Researcher: The surface this binder covers on ThiS, a thiamine biosynthesis protein from Hydrogenothermaceae, is a largely nonpolar patch of strands and loops with polar residues at its rim. The minibinder has 94 residues.

Target sequence: MKLIVNGVEKEFNKEELTITDLIKILEIKSPAIAVAVGYDVIPKDQFNTYKLKEGDKVEIVHFVGGG

Starting binder: SNLEAQYNAVMALLFLSHVMTKENVEKLKKGEKVVAEKDGRKITLQIAGGRLGLVYDDPKMIIDESYSVEPDEDIFKKVKVLLKMLMNILEQLQ

How do they meet?

Modeller: The binder's fourth helix lies across target A32 to A36, Y39, V41 and V61, while its fourth strand runs beside target E59. These structures and all the outcomes are computed, with nothing measured in an assay. Each variant is compared with the template, the best design so far.

Researcher: What do R51K, N88D and I89K do together?

Modeller: Predicted binding is far weaker, so the template stays. In its fourth helix, N88 rests on target A34 and I89 on target A32, I33, A34 and V61; R51, in the third strand, grazes target N6. The variant cannot be placed reliably. Putting charges against a nonpolar patch is a plausible cause, though no mutation is isolated.

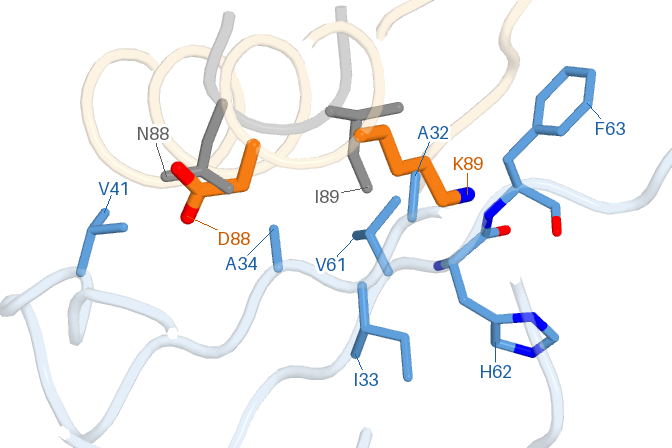
I89K and N88D overlaid on the template's pose near target A32, I33, A34 and V61, with old side chains gray, new ones orange and target residues blue. Dashes in these pictures mark polar contacts in a single prediction; a bond that most other predictions lack is treated as absent in the text.

Researcher: And E73I, in a binder loop?

Modeller: The predicted effect is negative, and the mutation is dropped. Glutamate both touches and hydrogen-bonds to target Y39, whereas isoleucine only touches it. This comparison alone cannot say whether the missing bond or the branched, nonpolar replacement is responsible.

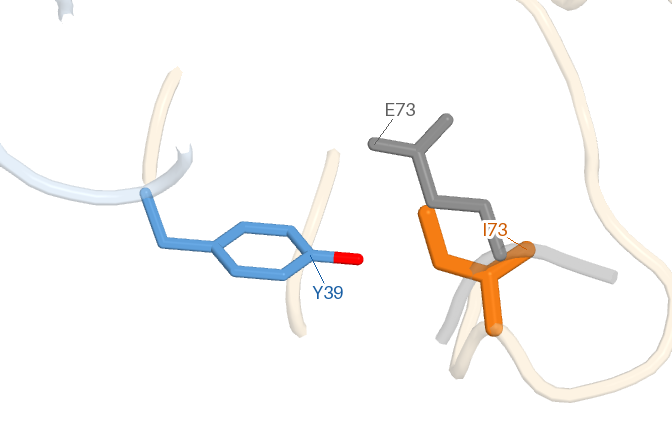
E73I beside target Y39.

Researcher: What about K60H, K78H and M85L?

Modeller: This variant is predicted to bind more weakly and is set aside. Binder H60, in a loop, gains a backbone hydrogen bond to target G65, but helix position 78 trades its salt bridge with target E59 for contact with Y39. Binder M85 spans target A34, V35, A36, V41, E59, I60 and V61; leucine misses E59 and I60. Binder S68 also loses its hydrogen bond to E59, so a looser hold on that glutamate may contribute.

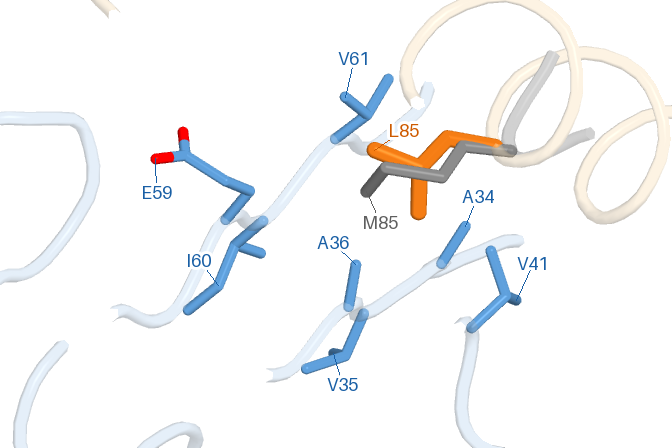
M85L among target A34, V35, A36, V41, E59, I60 and V61.

Researcher: How does Q92W fare, near the end of the fourth helix?

Modeller: Predicted affinity decreases, so glutamine stays. It touches target A32 and hydrogen-bonds to the backbone of I33. Tryptophan reaches target P31, A32 and K44 but lacks that bond, suggesting that extra bulk cannot replace a well-placed amide.

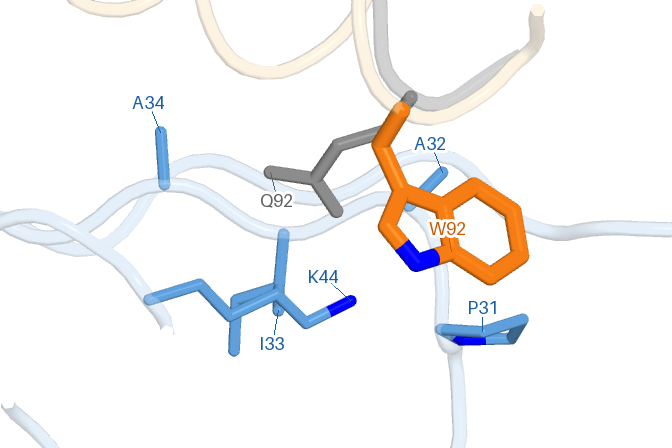
Q92W near target P31, A32, I33 and K44.

Researcher: What happens with K77E, M85V and L93F, all in that helix?

Modeller: The modelled interaction gets much weaker, and none is kept. In the template, K77 lies against target Y39, M85 covers the central strands, and L93 meets target A32 and F63. No dependable pose emerges for the variant. Valine may be too short to fill methionine's place, but the charge reversal or the larger ring could also matter.

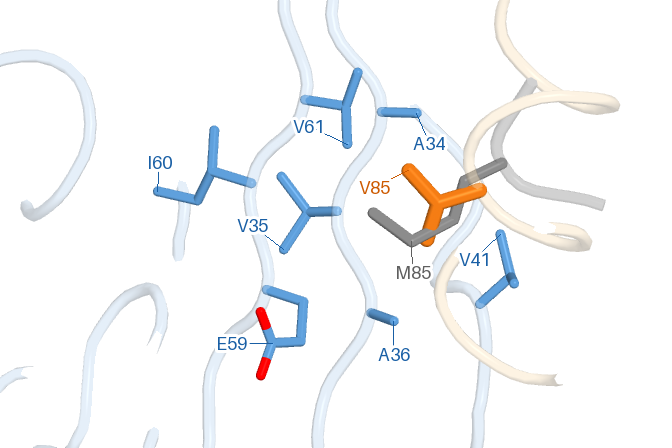
M85V with target A34, V35, A36, V41 and V61.

Researcher: And S68T, in the fourth strand?

Modeller: Predicted binding is stronger, making this the new template. Threonine retains serine's hydrogen bond to target E59, adds a backbone hydrogen bond to it, and nestles against target N6 and E59. Its branched side chain favors strand geometry, which may steady this edge of the interface.

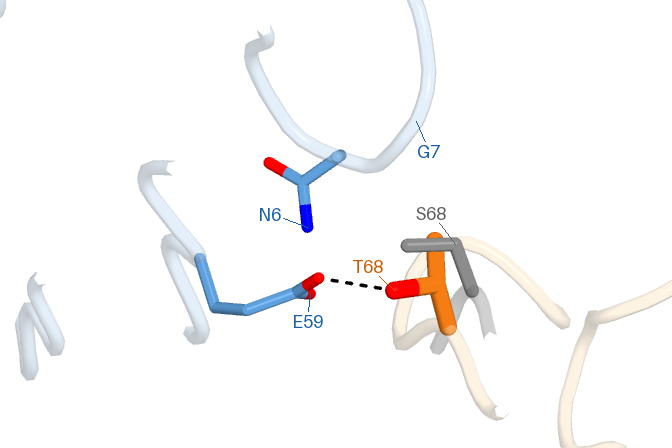
S68T beside target N6, G7 and E59.

Researcher: What comes of E65I, Y67I and D74E?

Modeller: Predicted affinity increases, and all three carry forward. In the binder's fourth strand, I65 meets target V61, where the template's E65 has no lasting contact, and I67 takes over tyrosine's contact with target E59. Loop position 74 makes no stable contact either way. Binder T68 also gains a hydrogen bond to the backbone of target G7. Isoleucine plausibly suits both the strand and the nonpolar valine, but the credit belongs to the group.

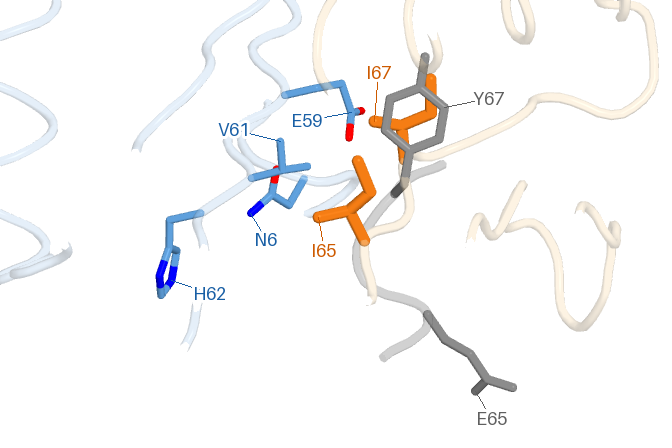
Y67I and E65I near target N6, E59, V61 and H62.

Researcher: How about T68Y?

Modeller: Predicted binding is about the same, so threonine remains. Tyrosine keeps the backbone hydrogen bond to target E59 and contact with G7, but loses threonine's other hydrogen bonds to both. Gains elsewhere, including a salt bridge from binder E70 to target K57, may compensate.

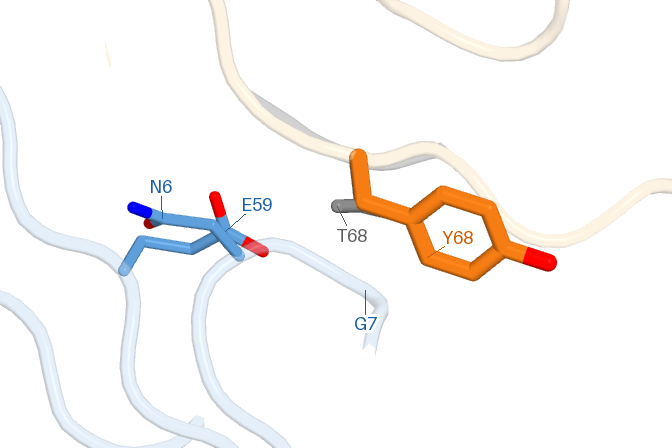
T68Y beside target N6, G7 and E59.

Researcher: What does I89L do in the fourth helix?

Modeller: The predicted effect is neutral, and the template stands. Both side chains cover target A32, A34 and V61, with leucine touching I33 in place of H62. The patch seems to accept either nonpolar shape.

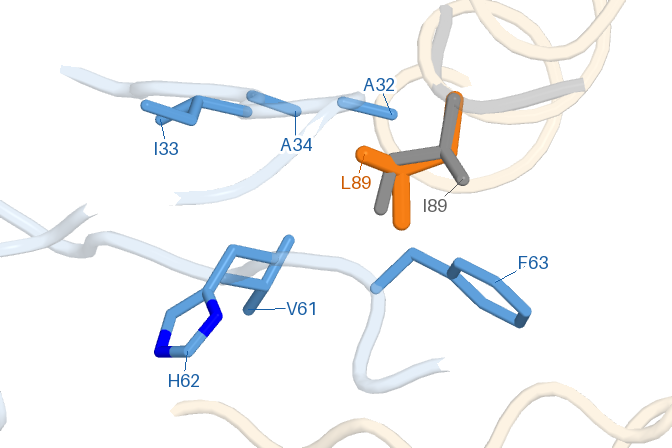
I89L among target A32, I33, A34, V61 and H62.

Researcher: And E73A?

Modeller: Predicted affinity is essentially unchanged, so glutamate stays. Alanine loses the hydrogen bond to target Y39 and hardly reaches it. That bond therefore looks dispensable, and its loss does not explain the earlier result with isoleucine.

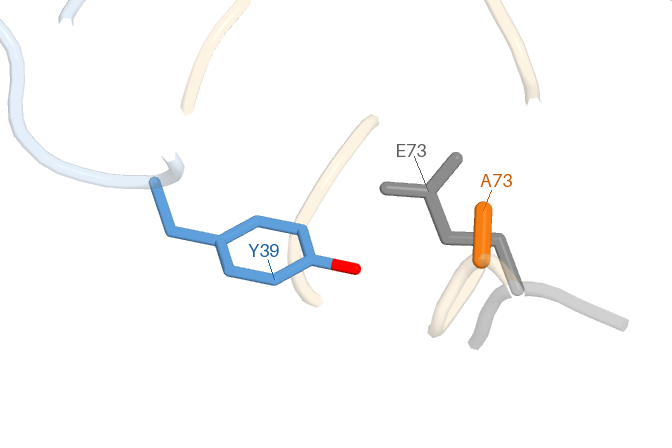
E73A beside target Y39.

Researcher: What about K78I?

Modeller: The modelled interaction holds level, and the mutation is not adopted. In this template, binder K78 leans on target Y39 and lacks its original salt bridge. Isoleucine only brushes the tyrosine, suggesting that this contact contributes little.

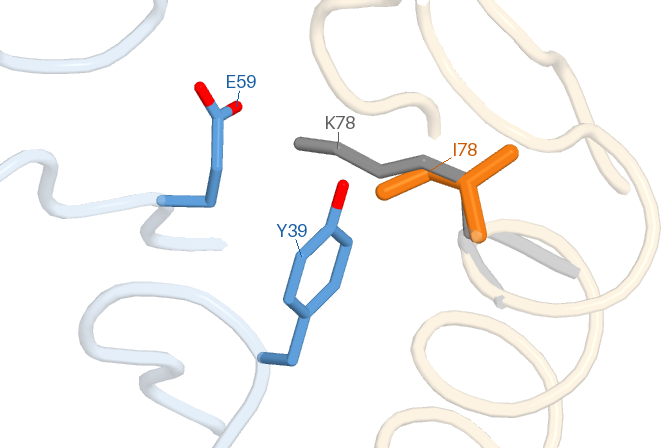
K78I near target Y39 and E59.

Researcher: What happens when L14P, E23I and I89L come together?

Modeller: The variant is predicted to bind more tightly and becomes the template. Binder L89 again exchanges target H62 for I33, and binder R51 gains a hydrogen bond to the backbone of target N6, but both also happen with I89L alone. Binder positions 14, in the second helix, and 23, in a loop, have no persistent target contact before or after. The contacts leave the gain unexplained.

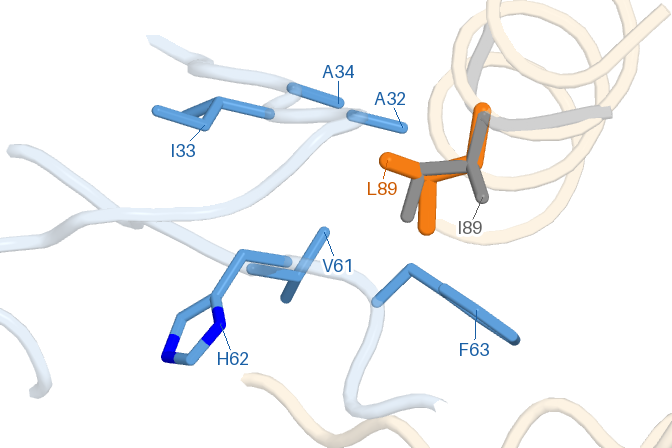
I89L with target A32, I33, A34, V61 and H62.

Researcher: How does Q92Y compare?

Modeller: Predicted binding is weaker, so Q92 is retained. Here it hydrogen-bonds to both target K44 and the backbone of I33. Tyrosine lies against target P31 and A32 and makes neither bond. As with tryptophan, a ring seems a poor substitute for glutamine's polar contacts.

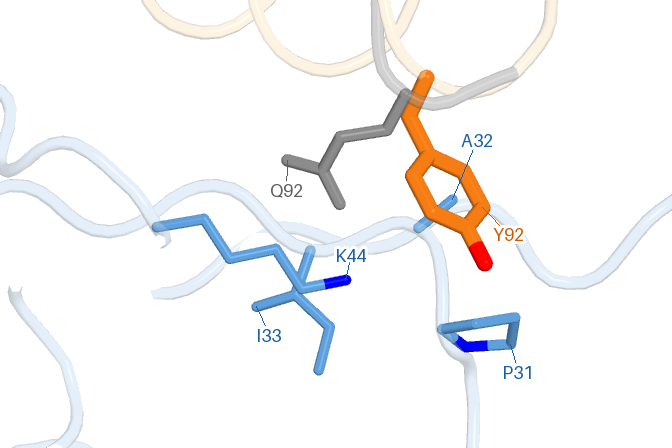
Q92Y near target P31, A32, I33 and K44.

Researcher: And A9E, E73A and K84M?

Modeller: There is no appreciable change in predicted affinity, and the template is kept. Binder position 9, in the first helix, has no regular target contact either way. Alanine at 73 gives up target Y39, while methionine at 84, in the fourth helix, touches target V41 just as lysine does.

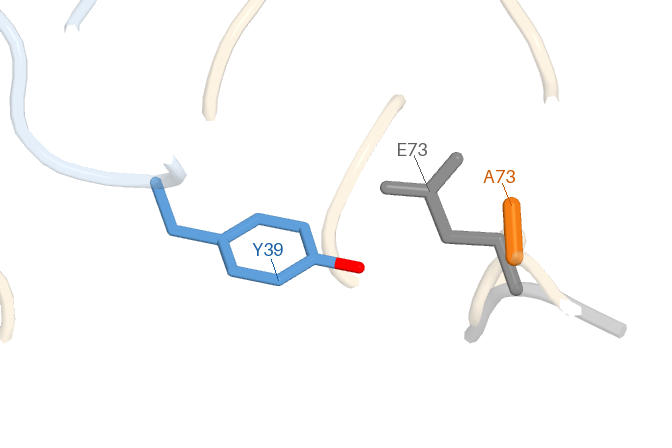
E73A and target Y39.

Researcher: What does L13D do, in a binder loop?

Modeller: The predicted effect is positive, and the mutation joins the template. Neither residue holds a target contact, so the interface offers no explanation. Aspartate might suit the loop better, but that is conjecture.

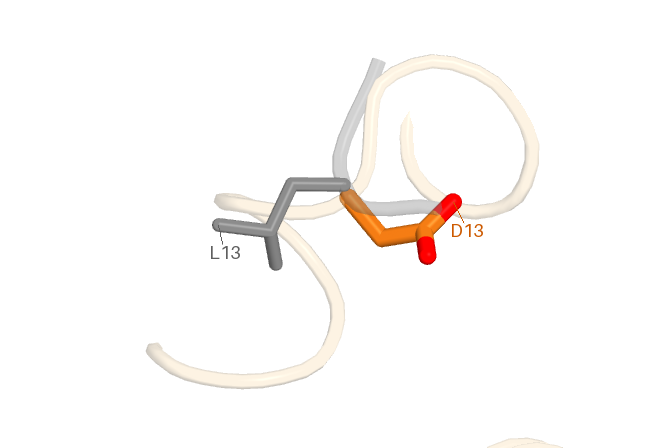
L13D, with no target residue close enough to be drawn.

Researcher: And E73D?

Modeller: Predicted binding stays much the same, leaving E73 in place. The shorter aspartate still hydrogen-bonds to target Y39 but no longer rests against it, while binder E70 gains a salt bridge to target K57.

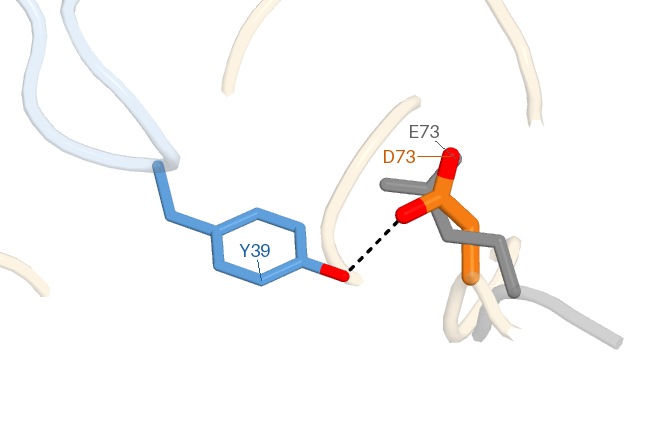
E73D beside target Y39.

Researcher: Which design is best overall?

Modeller: The one carrying L13D, L14P, E23I, E65I, Y67I, S68T, D74E and I89L. It is predicted to bind far more tightly than the start, with a confidently modelled interface.

Its sequence is: SNLEAQYNAVMADPFLSHVMTKINVEKLKKGEKVVAEKDGRKITLQIAGGRLGLVYDDPKMIIDISITVEPDEEIFKKVKVLLKMLMNLLEQLQ

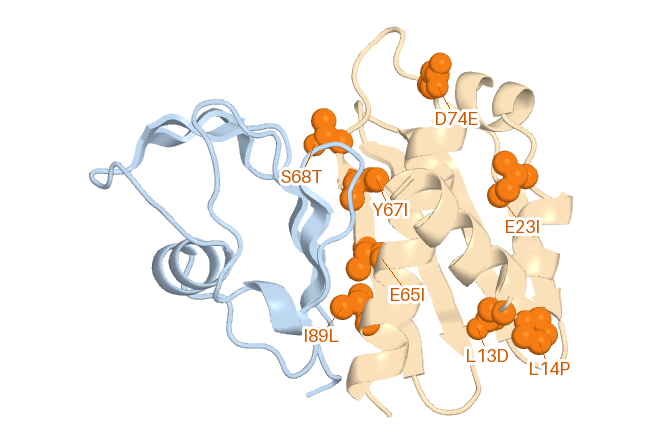
The whole final complex, with the target pale blue, the binder pale orange and side chains that differ from the start as orange spheres.

Researcher: So what does this target want from a binder?

Modeller: The predictions favor a nonpolar helix face over the central patch: binder M85 across target A34 to A36, V41 and V61, leucine or isoleucine at binder 89, and L93 against target A32 and F63. Beside these, they favor glutamine at binder 92, hydrogen-bonding to target I33 and K44. Along the binder's strand, they favor threonine at 68, bonded to target E59 and G7, though tyrosine is tolerated. Isoleucines at 65 and 67 meet target V61 and E59, with support only as part of a group.

Binder E73, K77, K78 and V81 surround target Y39, where there is some latitude: 73 accepts alanine or aspartate, and 78 accepts isoleucine. The predictions argue against isoleucine at 73 and large aromatic rings at 92. With less certainty, because those mutations come in combinations, they also discourage charges at binder 88 and 89 and shorter side chains at 85.